# Fitting a helical minibinder to a DUF2087 domain

The target is a DUF2087 domain-containing protein from Halobacteria, and the sequence used may represent just one domain of it. Its binding site combines nonpolar patches on several helices with charged side chains and loops near both ends of the chain.

Target sequence: MTHALTYDRDPAAVFADCRDRGRLPRNDALELIVLERLLDDADVTVGETYQKAALNDRLDDAFDDATVRRELVNLGYLQYDNTTNEYTVVKTRLSEAEIRDTTRLADHARDLGVLD

Starting binder, 67 residues: SRAFLASLSFSELLAMFLTAAEDARENAKSEKELKKALKEIKEEGKKTRKEYKKAQKEKKKEEKKAQ

Co-folded model of the target and the binder:
């Protein structure tokens, strides 16, 4: 039995804490939970394209919209077209294969034994 | 438990272990304690990954039967 399996807060509690601070977590994996919760709450559809303003209206305004959009693009949840100022939703969850392709997270996962 | 692991996305599994590692970094009194804690977390990560993969495979098998 490990303390990893004794995490006593659900994603909603983590999210509420981050909302109070108006900042994404510094922990890379908690960041994923918060970002994926933000996408869930935004009620976006995979494959759909949103204008920047429309996406901002869907995102929880406790967080800085530009920061959230940048992280969502960098991690592969969104694809940004700077000629149209539009965001396309590519995915709302990262798979093991996608995390394996995300260098920073893959290294962390290997260090923790969660990825080979 | 297997049902619990079957319910997790990979991001959630990873978050559990990254959180544990962050807690170890914040609480360790020495580099020696930190290295020991991280080693234990890694060993548990390996065990849990095996159980997670088994749980996911079994979940997929059950879903096929329900079709």
């Amino acid at each position: 039995m490990t303390h990893a399996l004794t995490y006593d807060r659900d994603p909603a509690a983590v999210f509420a804490d981050c909302r109070d601070r108006g900042r994404l977590p510094r922990n890379d994996a908690l960041e994923l939970i918060v970002l994926e919760r933000l996408l869930d709450d935004a009620d976006v559809t995979v494959g759909e394209t949103y204008q920047k303003a429309a996406l901002n209206d869907r995102l929880d305004d406790a967080f800085d919209d530009a920061t959230v959009r940048r992280e969502l693009v960098n991690l592969g949840y969104l694809q940004y077209d700077n000629t149209t100022n539009e965001y396309t939703v590519v995915k709302t969850r990262l798979s093991e294969a996608e995390i394996r392709d995300t260098t920073r997270l893959a290294d962390h996962a290997r260090d923790l034994g969660v990825l080979d | 438990s297997r049902a619990f692991l079957a319910s997790l996305s990979f991001s959630e599994l990873l978050a559990m272990f990254l959180t544990a590692a962050e807690d170890a970094r914040e609480n360790a009194k020495s580099e020696k304690e930190l290295k020991k804690a991280l080693k234990e977390i890694k060993e548990e990560g390996k065990k849990t990954r095996k159980e997670y993969k088994k749980a996911q495979k079994e979940k997929k098998k059950e879903e096929k039967k329900a079709q």

All structures and outcomes here are computed, with no affinity measurements behind them.

The binder's second helix lies against target Ala29, Leu32 and a stretch from Glu96 to Leu115. Its third helix reaches the target's tail, where binder Arg49 forms salt bridges with Glu96 and Asp116. Each step mutates the incumbent, the best design so far, and is compared with it.

## The central face of the second helix

Step 1 combines E12D and L14F. Binder Glu12 only grazes target Pro11, while Leu14 rests on target Ala109. Predicted affinity rises, and both mutations enter the incumbent. The binder shifts, and Phe14 settles among target Leu32, Ile99, Leu105, His108, Ala109 and Leu112. Asp12 forms a salt bridge with target Arg93, though it also approaches the like-charged Glu36. Fuller nonpolar packing and the new charge pair could each help, and this step cannot separate them.

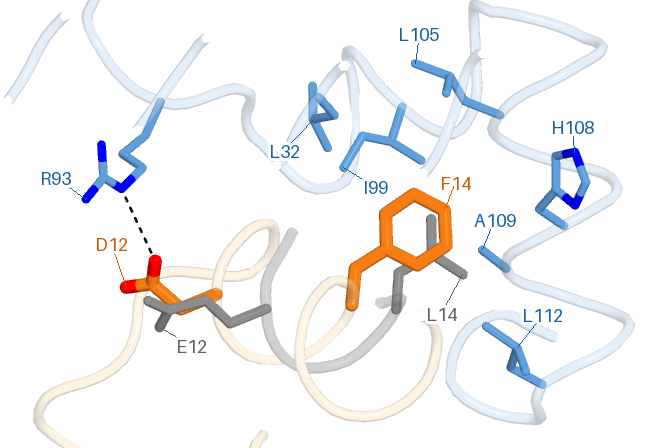
L14F and E12D near target Leu32, Arg93, Ile99, Leu105 and Leu112, with old side chains gray, new ones orange and target residues blue. In every panel, a dashed line is a polar contact in that particular model; a bond that most other predictions lack is treated as absent in the text.

Step 2, F14Y, adds a hydroxyl to the ring in that pocket. The variant ranks lower. Tyr14 keeps most of the contacts and hydrogen-bonds to the backbone of target Leu105, but binder Leu18 and Thr19 lose touch with target Ile33 and Val14. The new bond may not repay the cost of burying a polar group and disturbing nearby packing.

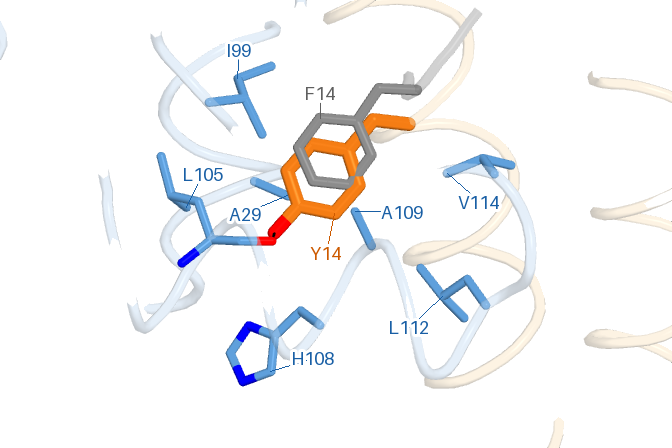
F14Y beside target Ala29, Ile99, Leu105, His108 and Leu112.

Step 3 pairs F10M with A15F. Binder Phe10 lies on target Ser95, Glu96, Ile99 and Val114, and Ala15 touches Ile33. The pair comes out far behind in the prediction. Met10 keeps only Glu96 and Ile99, while Phe15 spreads over target Arg9, Pro11, Val14, Leu30 and Ile33. The salt bridge from binder Asp12 disappears. Either the lost ring or the added bulk could be responsible.

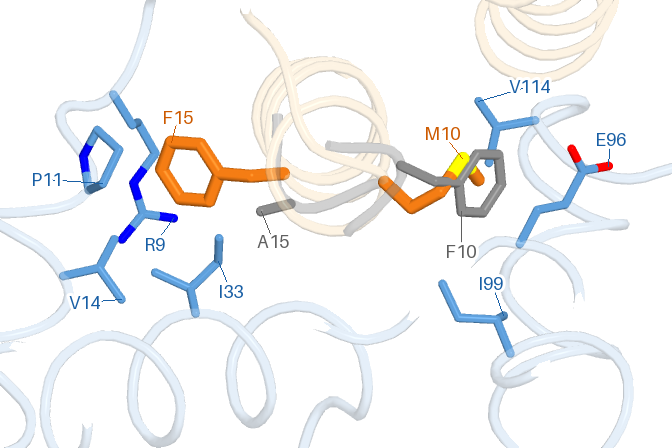
F10M and A15F with target Pro11, Ile33, Glu96, Ile99 and Val114.

Step 4 makes F14N and A21L, changing the binder's pocket ring and an alanine that just brushes target Leu112. Predicted affinity falls sharply, and no reliable binding arrangement emerges. A small polar amide seems ill suited to the pocket, although Leu21 may share the blame.

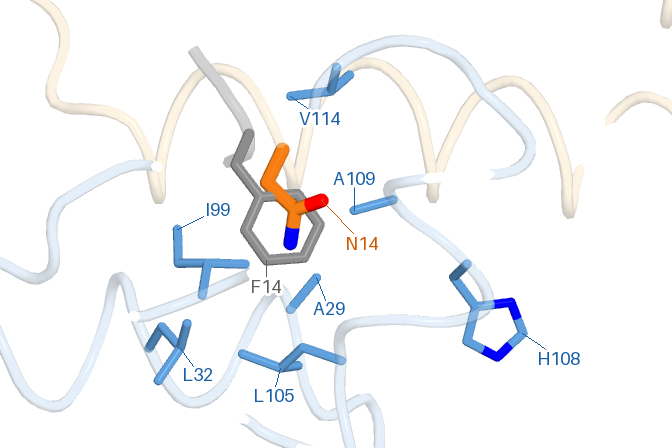
F14N among target Leu32, Ile99, Leu105 and Ala109.

## Where the second and third helices meet the target's ends

Step 5 combines F10N and E44Y. Binder Phe10 covers the patch around target Ile99 and Val114, and Glu44 touches target Leu5. The calculation strongly disfavors the pair and cannot place the binder with confidence. Lost nonpolar cover is a plausible cause, but the effect of Tyr44 is unresolved.

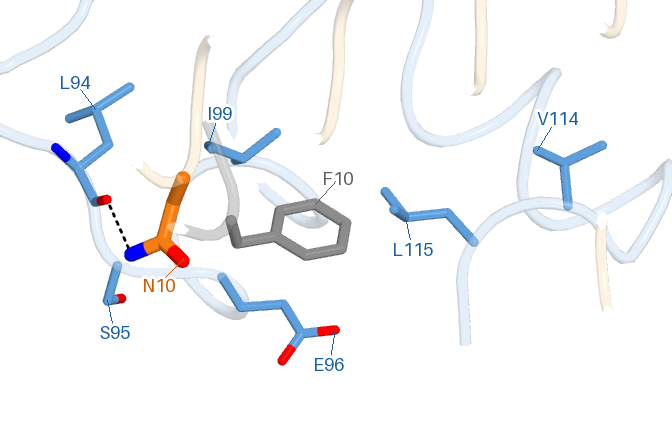
F10N near target Glu96, Ile99, Val114 and Leu115.

Step 6, K46R, alters a binder lysine that leans on target Gly113. Predicted affinity is essentially unchanged, so Lys46 stays. Arg46 keeps the contact and adds a hydrogen bond between the two backbones, a kind of bond that needs no particular side chain.

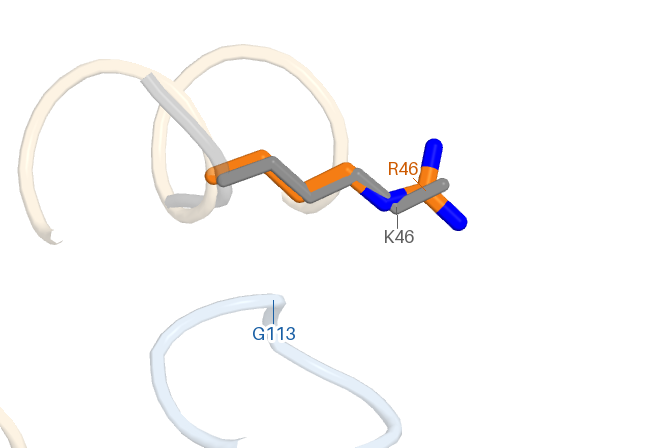
K46R next to target Gly113.

Step 7 tests F10I alone, at the ring spanning target Ser95, Glu96, Ile99 and Val114. It is greatly inferior by the score, and its placement is uncertain. Isoleucine is nonpolar too, so hydrophobicity appears insufficient. This patch probably needs the reach and flat face of a ring.

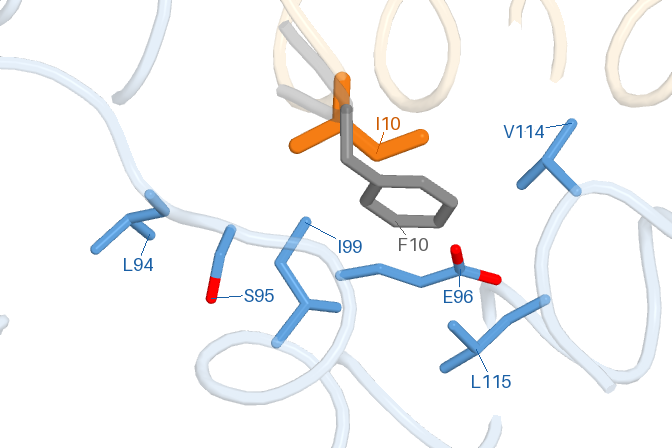
F10I with target Ser95, Glu96, Ile99 and Val114.

## The Leu105 pocket and the outlying first helix

Step 8, F14V, shrinks the binder side chain lodged against target Leu105 and His108. The design ranks lower. Val14 only skims target Ile99, Ala109, Leu112 and Val114. Binder Ser11 gains hydrogen bonding to the backbone of target Leu94, which apparently cannot make up for an underfilled pocket.

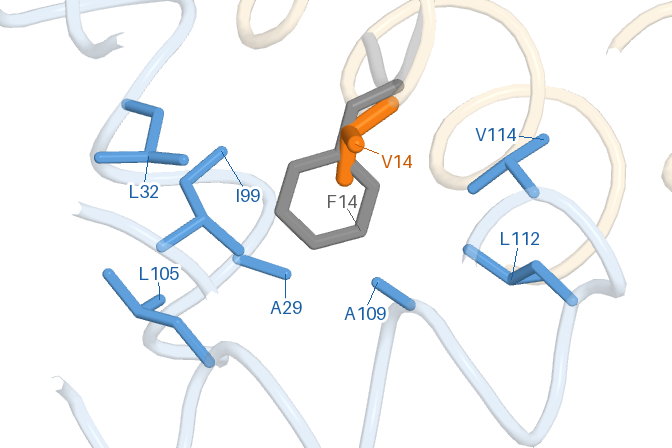
F14V facing target Ile99, Ala109, Leu112 and Val114.

Step 9, F14A, trims the same pocket residue to a methyl group. Predicted affinity falls steeply, and the model finds no dependable pose. The progression from phenylalanine through valine to alanine suggests that filling this space helps anchor the binder.

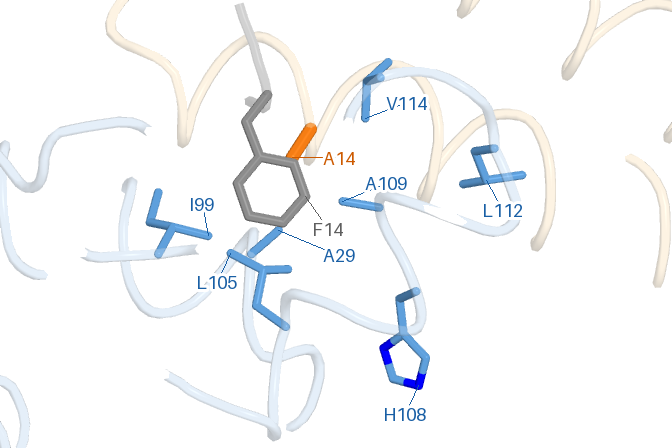
F14A amid target Ile99, Leu105, His108 and Leu112.

Step 10 makes R2F in the binder's first helix, where Arg2 has no persistent contact with the target. The calculation favors it, and Phe2 joins the incumbent. The new ring makes no lasting contact either, and binder Glu44 leaves target Leu5. The contacts do not explain this gain.

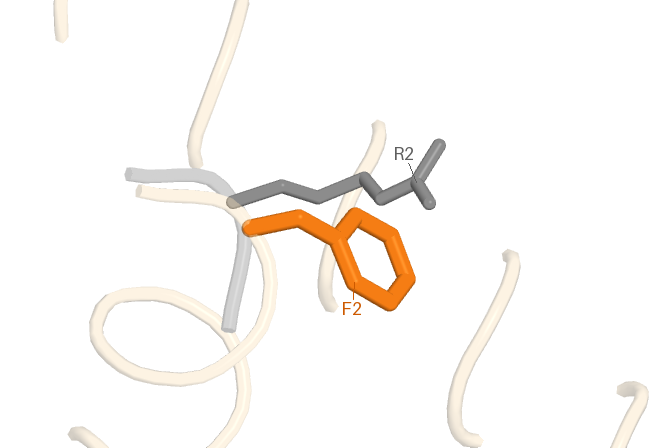
R2F, with no target residue near enough to be drawn.

## The Ile99 and Ile33 patches

Step 11, F10K, puts a positive charge in place of the binder ring now lying on target Glu96, Ile99, Val114 and Leu115. It ranks far lower. Lys10 forms a salt bridge with Glu96 but gives up the nonpolar contacts. The binder shifts, and its Asp12 trades target Arg93 for Arg37. An exposed charge pair, competing with water, is probably poor compensation for the lost packing.

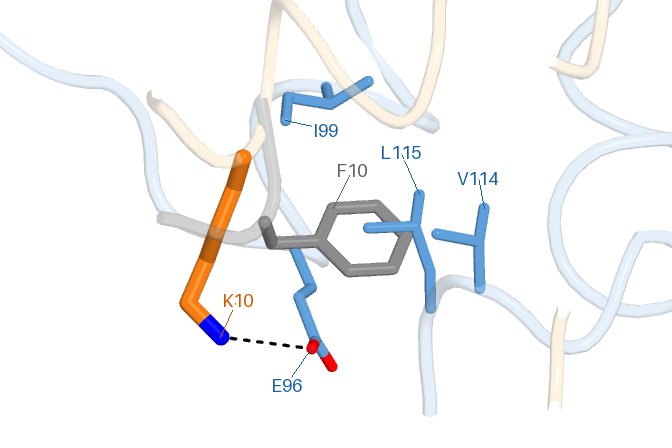
F10K beside target Glu96, Ile99, Val114 and Leu115.

Step 12, A15Q, lengthens the binder side chain touching target Ile33. This variant comes out ahead in the prediction and becomes the incumbent. Gln15 contacts target Leu32 as well as Ile33 and hydrogen-bonds to Glu36, while binder Asp12 no longer sits close to that glutamate. Added packing, the polar bond and eased repulsion may all contribute.

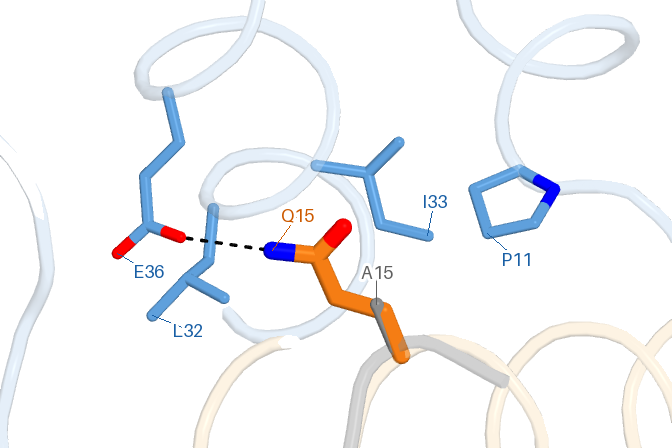
A15Q with target Pro11, Leu32, Ile33 and Glu36.

Step 13, Q15I, swaps the glutamine that reaches target Leu32, Ile33 and Glu36 for a nonpolar residue. The two designs rank about level, and Gln15 is retained. Ile15 lacks the hydrogen bond but touches target Pro11, Leu32 and Ile33. The bond therefore seems replaceable, and covering Leu32 and Ile33 may be what both residues offer.

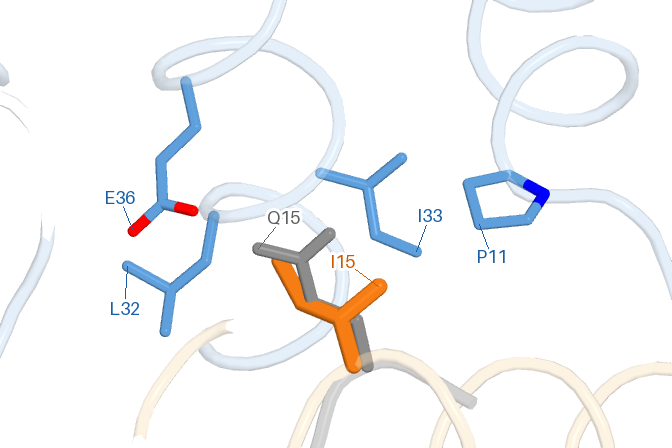
Q15I against target Pro11, Leu32, Ile33 and Glu36.

Step 14 joins F10N with K47S. Binder Phe10 sits on the Ile99 patch, and Lys47 touches target His3. Predicted affinity falls a long way. Asn10 reaches only target Ser95 and Glu96, and Ser47 has no stable partner. The result fits the other substitutions of Phe10, though the lost His3 contact could add to it.

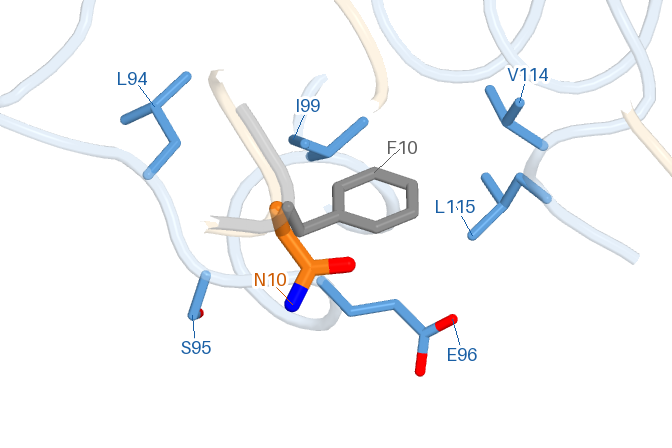
F10N alongside target Ser95, Glu96, Ile99 and Val114.

## The charged rim of the third helix

Step 15, K53R, changes a binder lysine that forms a salt bridge with target Glu96. The calculation shows no real preference, so Lys53 remains. Arg53 pairs with both Glu96 and Asp116 but approaches the positive target Arg100, and binder Arg49 loses its own bridge to Glu96. The charge interactions appear to be redistributed with little net benefit.

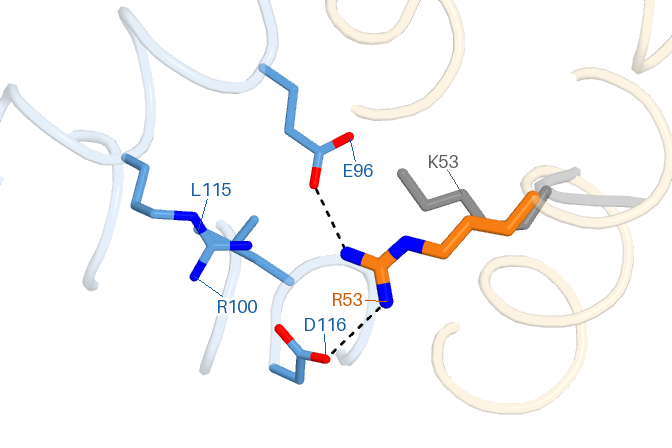
K53R near target Glu96, Arg100 and Asp116.

Step 16, E44D, shortens a binder glutamate resting on target His3. Predicted affinity holds steady, and the incumbent keeps Glu44. Asp44 touches target Thr2 and His3 and hydrogen-bonds to the backbone of Ala4. Contacts with this end of the target vary among the models, so they may contribute little.

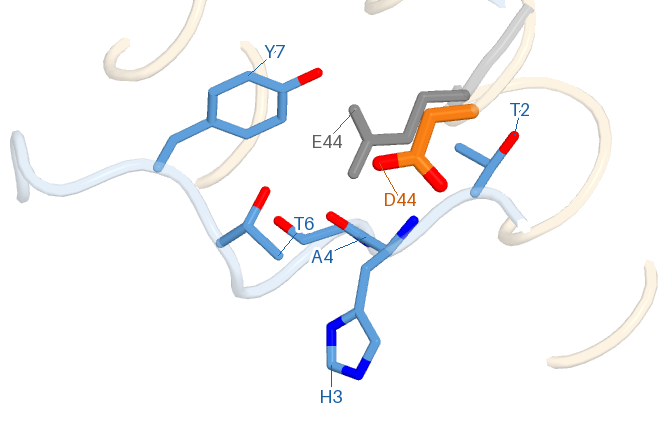
E44D beside target Thr2, His3 and Ala4.

## What the target asks of a binder

The best design is the one from step 12, carrying R2F, E12D, L14F and A15Q. It ranks far above the starting binder, and its interface is predicted with confidence.

Final binder: SFAFLASLSFSDLFQMFLTAAEDARENAKSEKELKKALKEIKEEGKKTRKEYKKAQKEKKKEEKKAQ

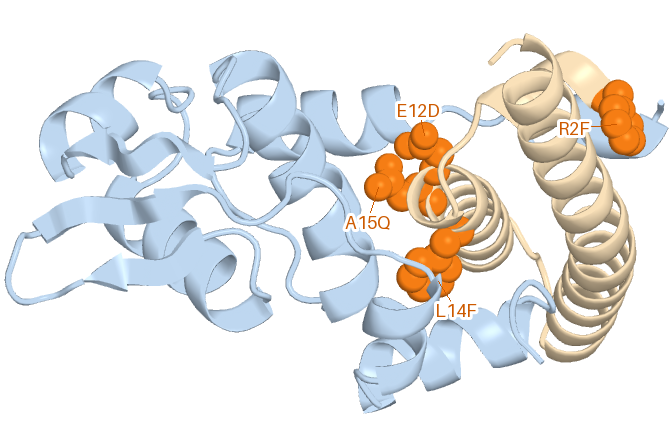
The final complex, with the target pale blue, the binder pale orange and side chains that differ from the start as orange spheres.

The predictions favor two phenylalanines on the binder's second helix. Phe10 covers target Ile99, Val114 and Leu115, while Phe14 fills the pocket lined by Ile99, Leu105, His108, Ala109 and Leu112. Binder Leu13, Phe17 and Leu18 extend this nonpolar face, though they were not varied. Position 15 does well with a medium-sized side chain over target Leu32 and Ile33, either glutamine or isoleucine.

Around this core, the favored design sets binder Asp12 against target Arg93, and binder Arg49 and Lys53 against the acidic patch of target Glu96 and Asp116. Conservative swaps at binder positions 44, 46 and 53 make little predicted difference, and Phe2 is favored for reasons the interface does not reveal.

The calculations argue against shrinking either anchoring ring, adding a hydroxyl at position 14 or placing a charge at position 10. At these two positions, a new hydrogen bond or salt bridge is not expected to replace a well-fitted nonpolar surface.